Designing a minibinder for the PTS system N-acetylgalactosamine-specific IIA component

How can a small helical protein fit a surface that mixes oily side chains, charges and exposed backbone? The target is the PTS system N-acetylgalactosamine-specific IIA component from Bacillota. Its site combines a helix bearing phenylalanine, isoleucine, methionine and lysine with a neighboring loop of leucine, serine and glycine. The binder has 68 residues and three helices. All structures here are computed, and the binding outcomes are predictions drawn from them, not measurements.

Target sequence: MFGIMVIGHGNFPSGMKSAIEVIAGKQEKIQYIDFSQTDTATELEKNIKQGIEVFRDEDNILVFADLLSGSPFNTAIMEAMKDQRIKVFYGVNLGMLLEVIVKRGMGASASEIEANASQTGIEQIGMFNPLSIDDEDDEFNS

Starting binder: SMAEKVAEVVDIVKSEERRQKLMASIKELIGWLQAQLARSKDPESQLSKDAEDLVEILQAVLAELEAM

Predicted complex (target, then binder):
Amino acid sequence: MFGIMVIGHGNFPSGMKSAIEVIAGKQEKIQYIDFSQTDTATELEKNIKQGIEVFRDEDNILVFADLLSGSPFNTAIMEAMKDQRIKVFYGVNLGMLLEVIVKRGMGASASEIEANASQTGIEQIGMFNPLSIDDEDDEFNS
Amino acid sequence: SMAEKVAEVVDIVKSEERRQKLMASIKELIGWLQAQLARSKDPESQLSKDAEDLVEILQAVLAELEAM
Repeated sequence: MFGIMVIGHGNFPSGMKSAIEVIAGKQEKIQYIDFSQTDTATELEKNIKQGIEVFRDEDNILVFADLLSGSPFNTAIMEAMKDQRIKVFYGVNLGMLLEVIVKRGMGASASEIEANASQTGIEQIGMFNPLSIDDEDDEFNS
Repeated sequence: SMAEKVAEVVDIVKSEERRQKLMASIKELIGWLQAQLARSKDPESQLSKDAEDLVEILQAVLAELEAM
């Protein structure tokens, strides 16, 4: 199995942990690293490095950041440039994370996840608006 | 410091294959960050500043990799 690390601002990672454990139960080989208002960049870096060290025996580590850019993502990128085991995703959502966890539990490799995980996240984004057709058609036909 | 961060990355690059892959990945990431900055409605935001900081570091790393 490969390691999973969820990073982000505030309680984004611990919030994802809470949701994941309700839906899928406790998971192994996953680290959640918050970046709270009271954390310094140095403390965040230390916490991320400690999370990576948990995976010293894993051949691959997939990092899932809340946003492109920001201190969590920037720190993870710096680590990934120094450690070829690390790949970094950004703009992640709960649907993407759940799919990664399920597929890992079924024996999917890190390479298989790298090929598909972003598309899964995109497919979980949308809007249901029961009035959208009526509003658009009225404007165009008016 | 920036110089120390750049050296940490460059010092562990031991093969031409790794050098080329890292350069390609860095160029791609710089492109995405610059596109985000160009779309930003608030260049003074912390997200914009963090993106600019990362671009600066990545450009320095890329320059050192190119000089190898």

Each step makes one or more replacements in the parent sequence, meaning the best binder so far, and is judged against it.

1. Problem: Binder Leu47, in helix 3, rests against target Ser69 and hydrogen-bonds to it through its own backbone. After L47K, does predicted binding go down? Solution: Yes, it goes down, and the parent sequence stays. Lys47 only grazes target Leu68 and Ser69, and the hydrogen bond is gone. A flexible, charged chain probably settles against this loop less well than leucine.

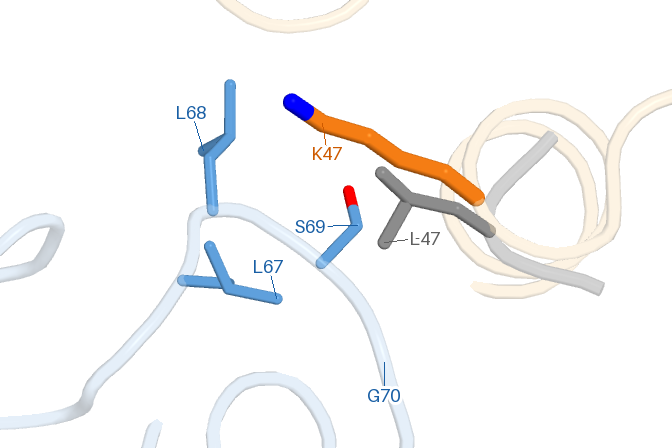
L47K beside target Leu68, Ser69 and Gly70, with the old side chain gray, the new one orange and target residues blue. Here and below, any dashes link polar atoms that lie close in one sampled model; the discussion ignores those that don't recur across predictions.

2. Problem: Binder Leu29, in helix 2, lies against target Phe73 and Ile77. Does L29Y improve complementarity at the interface? Solution: No, predicted binding worsens greatly, so leucine stays. The complex cannot be modelled reliably, leaving no contacts to interpret. Tyrosine may be too large or too polar for this hydrophobic patch.

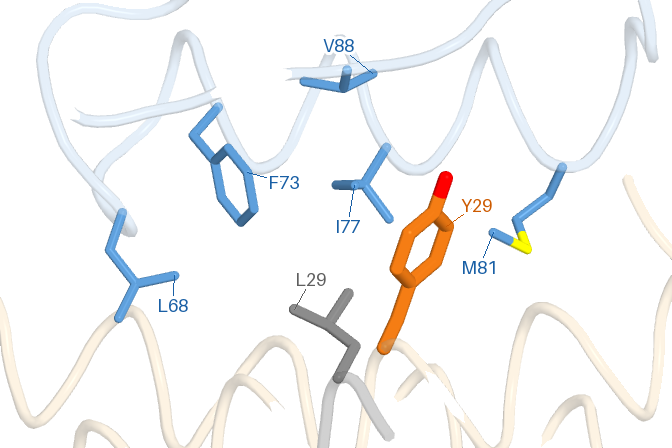
L29Y near target Leu68, Phe73, Ile77 and Met81.

3. Problem: Binder Val9, in helix 1, touches target Met81. Would V9L make the binder better? Solution: Probably not; it looks far worse, and valine stays. No trustworthy placement of the binder emerges. Both residues are hydrophobic, so leucine's extra length or different branching is the likely difficulty.

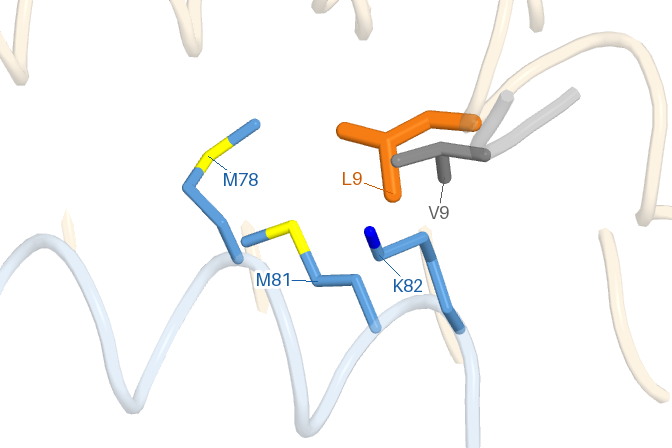
V9L near target Met78, Met81 and Lys82.

4. Problem: Binder Leu54, in helix 3, sits against target Phe73 and Asn74. Is binding impaired by L54H? Solution: Yes, it is predicted to be severely impaired, and the replacement is dropped. How the two proteins meet becomes uncertain. A rigid, polar ring plausibly fits badly where an aliphatic chain covers the target helix.

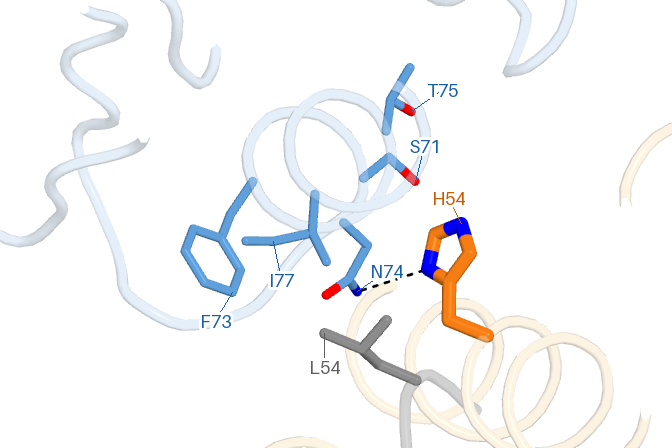
L54H near target Phe73, Asn74 and Ile77.

5. Problem: Binder Arg18, in helix 2, hydrogen-bonds to the backbone of target Met81 and touches Gln84. Binder Asp50, in helix 3, touches target Gly70, and its backbone bonds to target Asn74. After R18K+D50N, does predicted binding go down? Solution: Yes, it goes down, and neither is kept. Lys18 merely brushes target Gln84. Asn50 retains the Asn74 bond and adds one to the backbone of target Ser69. Elsewhere, binder Leu33 and Leu54 lose contact with target Leu68 and Phe73, respectively. Either the shorter reach at 18 or the lost charge at 50 could be responsible.

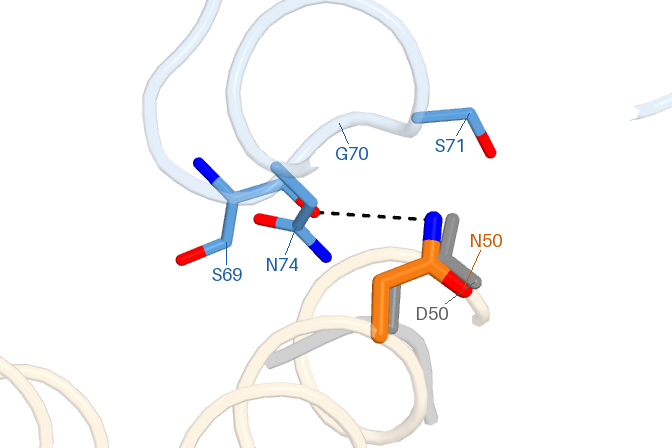
D50N near target Ser69, Gly70, Ser71 and Asn74.

6. Problem: Binder Arg18 again starts with its bond to the target's Met81 backbone and its contact with Gln84. Does R18Y improve complementarity? Solution: No, predicted binding is essentially unchanged, and the parent sequence stays. Tyr18 leans on target Gln84 without the hydrogen bond, suggesting that the bond is dispensable or that the ring compensates.

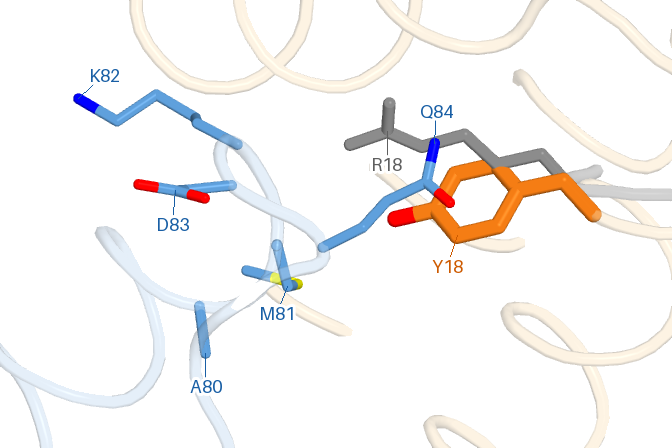
R18Y near target Ala80, Met81 and Gln84.

7. Problem: Binder Asp50 lies against target Gly70, with its backbone bonded to target Asn74. Would D50H make the binder better? Solution: Probably not; it looks worse, so aspartate stays. His50 keeps both interactions, so the contacts do not explain the decline. Aspartate's negative charge or small size may matter.

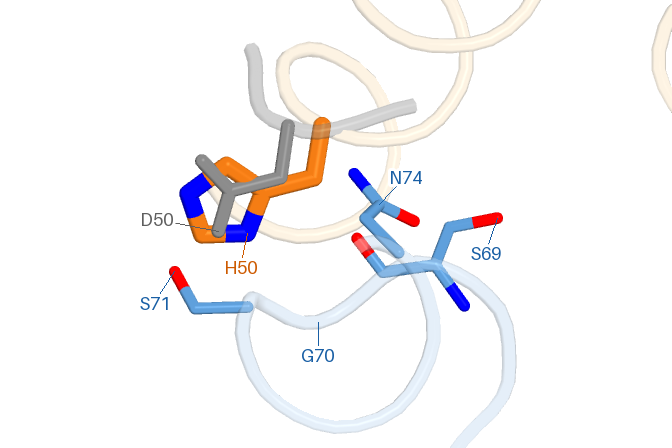
D50H near target Ser69, Gly70, Ser71 and Asn74.

8. Problem: Binder Ile12, in helix 1, rests on target Lys82. Is binding impaired by I12A? Solution: Not at all; predicted binding is greatly enhanced, and I12A enters the parent sequence. Ala12 still touches target Lys82, while binder Arg18 gains a hydrogen bond to the backbone of target Ala80. The smaller side chain may relieve crowding and let the binder settle against the end of the target helix.

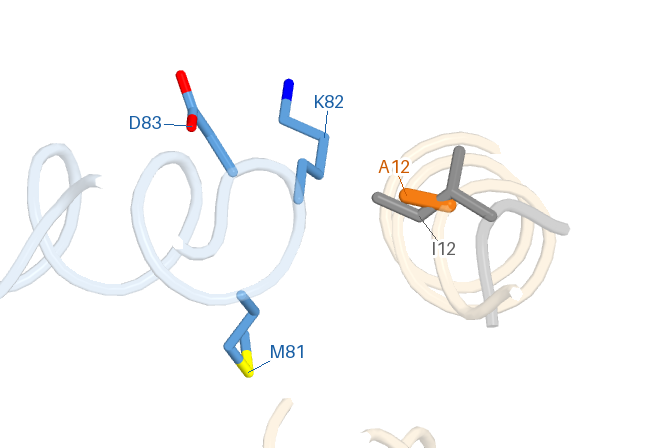
I12A near target Met81, Lys82 and Asp83.

9. Problem: Binder Leu54 covers target Phe73 and Asn74. After L54S, does predicted binding go down? Solution: Yes, it goes down, and serine is not kept. Ser54 hydrogen-bonds to target Asn74, and contacts shift widely. Binder Lys5 trades target Met78 for a salt bridge with target Glu45, while binder Val9 and Ile57 pick up target Met78 and Asn74, respectively. Binder Leu29 loses target Ile77, and binder Leu47 loses its bond to target Ser69. The new interactions apparently cannot repay the lost hydrophobic packing.

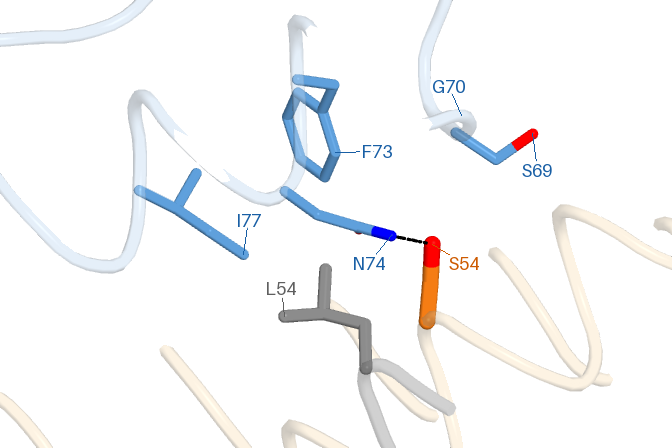
L54S near target Phe73, Asn74 and Ile77.

10. Problem: Binder Glu8, in helix 1, forms a salt bridge with target Lys82. Does E8Y improve complementarity? Solution: No, predicted binding worsens, and glutamate stays. Tyr8 hydrogen-bonds to target Glu79 and lies against both Glu79 and Lys82. The charge pair is probably worth more than these neutral contacts.

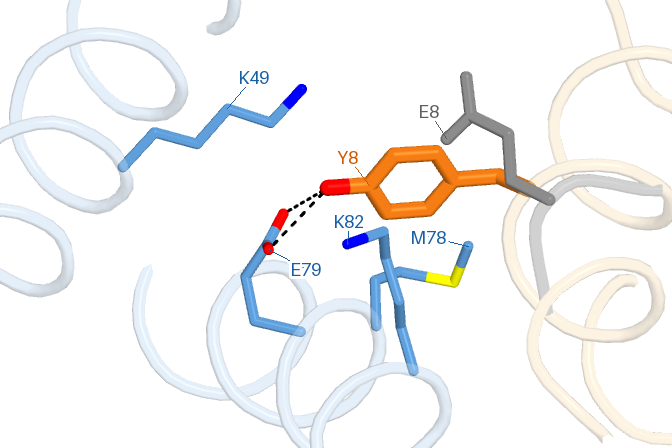
E8Y near target Met78, Glu79 and Lys82.

11. Problem: Binder Asp50 still meets target Gly70 and, through its backbone, target Asn74. Would D50R make the binder better? Solution: Probably not; it looks worse, and the parent sequence stays. Arg50 keeps only the backbone bond. Binder Leu47 lets go of target Ser69, and binder Lys5 loses target Met78. A long, positive side chain seems to disturb the fit at the loop, consistent with a preference for a short acid.

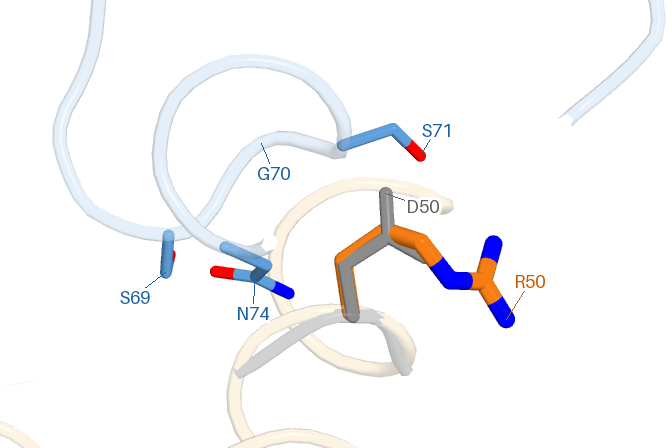
D50R near target Ser69, Gly70, Ser71 and Asn74.

12. Problem: In binder helix 3, Glu52 makes no lasting target contact, while Leu54 meets target Phe73 and Asn74. Is binding impaired by E52R+L54M? Solution: Not at all; predicted binding is enhanced, and both replacements are carried forward. Arg52 also lacks a regular partner, whereas Met54 lies along target Asn74, Ile77 and Met78. Binder Leu33 gains contact with target Ser69 and binder Asp50 bonds to the backbone of target Ser71, though binder Leu47 loses its Ser69 bond. Flexible, nonpolar methionine may follow the target helix well, but the charge reversal at 52 could also contribute, and this step cannot separate them.

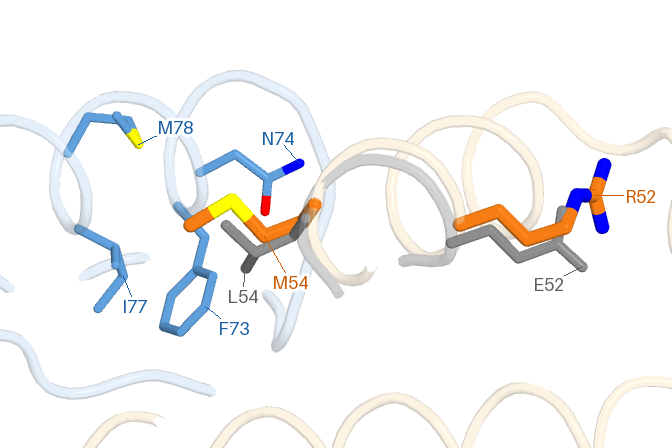
E52R+L54M with target Phe73, Asn74, Ile77 and Met78.

13. Problem: Binder Ile57, in helix 3, presses against target Met78. After I57L, does predicted binding go down? Solution: No, it stays about level, and isoleucine is retained. Leu57 only skims target Met78, which loses binder Met54 but gains binder Val9. Binder Leu47 recovers its bond to target Ser69. These gains and losses may roughly cancel.

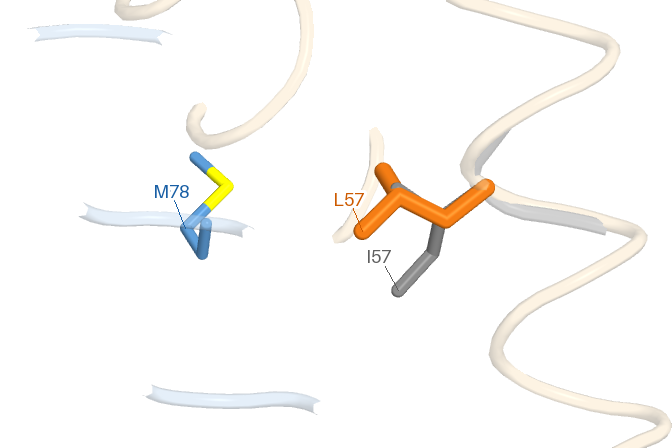
I57L near target Met78.

14. Problem: Binder Trp32, in helix 2, lies against target Tyr90. Does W32P improve complementarity? Solution: Yes, predicted binding improves, and W32P joins the parent sequence. Pro32 has only glancing contact with target Leu68 and Tyr90, and the backbone of binder Leu47 regains its bond to target Ser69. Proline usually strains a helix, and the contacts explain little. Removing the bulky ring or reshaping the helix may ease the approach to the loop.

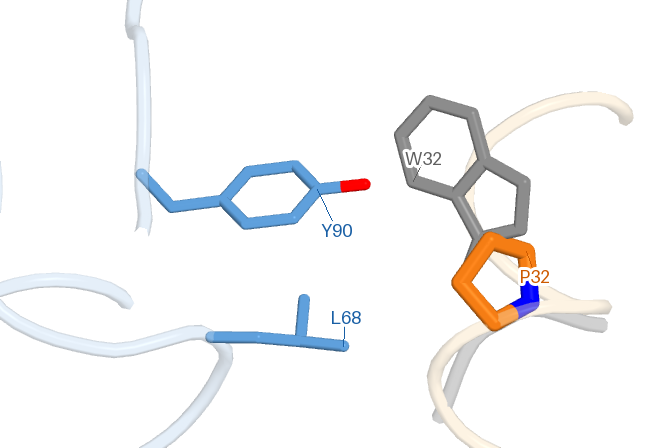
W32P near target Leu68 and Tyr90.

15. Problem: Binder Arg18 now bonds to the target backbone at Ala80 and Met81 and touches Gln84. Would R18Q make the binder better? Solution: Probably not; it looks about unchanged, so arginine stays. Gln18 keeps only the contact with target Gln84. Together with the tyrosine result, this suggests that arginine's hydrogen bonds add little, perhaps because water satisfies those backbone groups equally well.

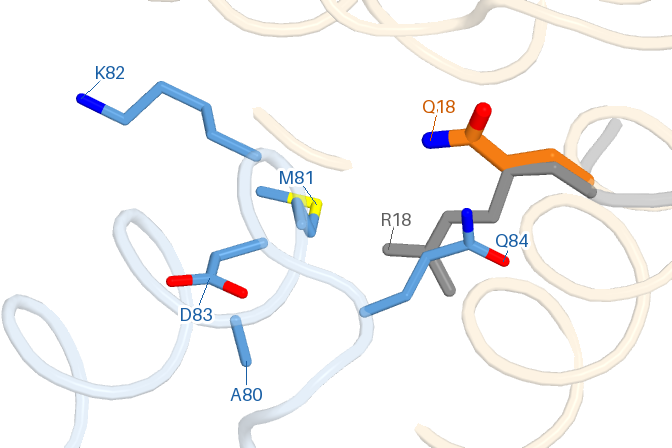
R18Q near target Ala80, Met81 and Gln84.

16. Problem: Binder Ala12 touches target Lys82, and the backbone of binder Leu47 bonds to target Ser69. Is binding impaired by A12W+L47Q? Solution: Yes, it is predicted to be impaired, and neither is kept. Trp12 still meets target Lys82, but Gln47 hardly reaches Ser69. Binder Gln36 gains packing with target Leu68 and a bond to Ser69, while binder Ala51 loses its Ser69 bond and binder Met54 loses target Met78. Bulk at 12 and polarity at 47 are both plausible causes, given the earlier steps.

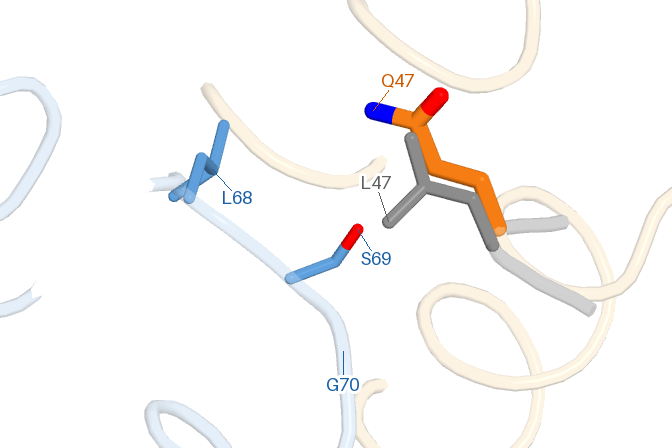
L47Q near target Leu68, Ser69 and Gly70.

17. Problem: Binder Leu29 rests on target Phe73 and Ile77, and binder Ala51, in helix 3, bonds through its backbone to target Ser69. After L29H+A51S, does predicted binding go down? Solution: Yes, it goes down sharply, and the parent sequence stays. His29 makes no sustained target contact. Ser51 keeps the backbone bond and adds a side-chain bond to target Ser69, but binder Leu47 loses its own. Lost hydrophobic packing at 29 is a likely cause, in line with L29Y, although A51S is never tested alone.

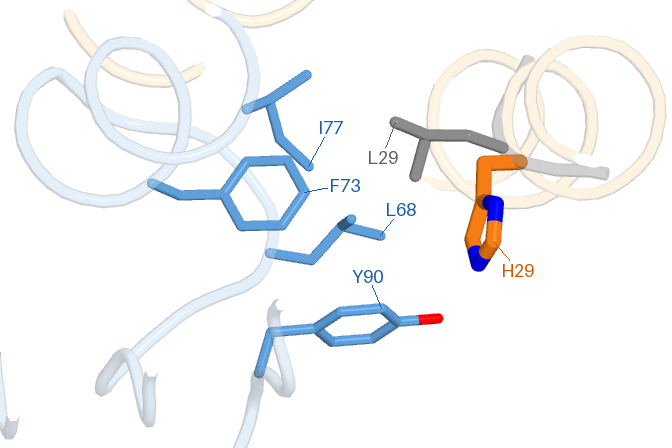
L29H near target Leu68, Phe73, Ile77 and Tyr90.

The best design overall carries I12A+W32P+E52R+L54M. It is predicted to bind far better than the starting binder, and its interface is modelled with confidence.

Final binder: SMAEKVAEVVDAVKSEERRQKLMASIKELIGPLQAQLARSKDPESQLSKDARDMVEILQAVLAELEAM

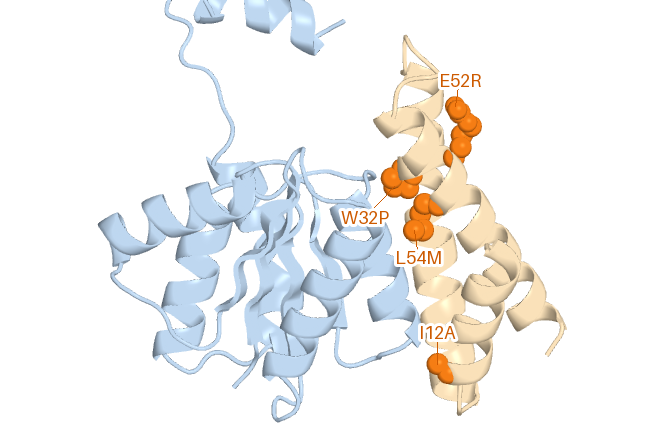
The final complex, with the target pale blue, the binder pale orange and side chains that differ from the start as orange spheres.

The predictions favor a closely fitted hydrophobic face against the target helix. Binder Leu29 covers target Phe73 and Ile77, and binder Val9 meets target Met81, alongside the binder's untested Leu22, Ile26 and Leu58. Binder position 54 wants a nonpolar chain, with methionine doing best in the company of Arg52, and position 57 accepts isoleucine or leucine. Around this face, they favor binder Glu8 opposite target Lys82, and binder Leu47 and Asp50 against the target loop from Ser69 to Ser71. Smaller residues do better at two binder positions, alanine at 12 and proline at 32, while position 18 tolerates arginine, tyrosine or glutamine.

On the binder, the predictions argue against polar rings at 29 or 54, serine at 54, leucine at 9, lysine at 47, and giving up the acids at 8 and 50. They generally favor preserving snug nonpolar packing and the salt bridge over trading either for a new hydrogen bond.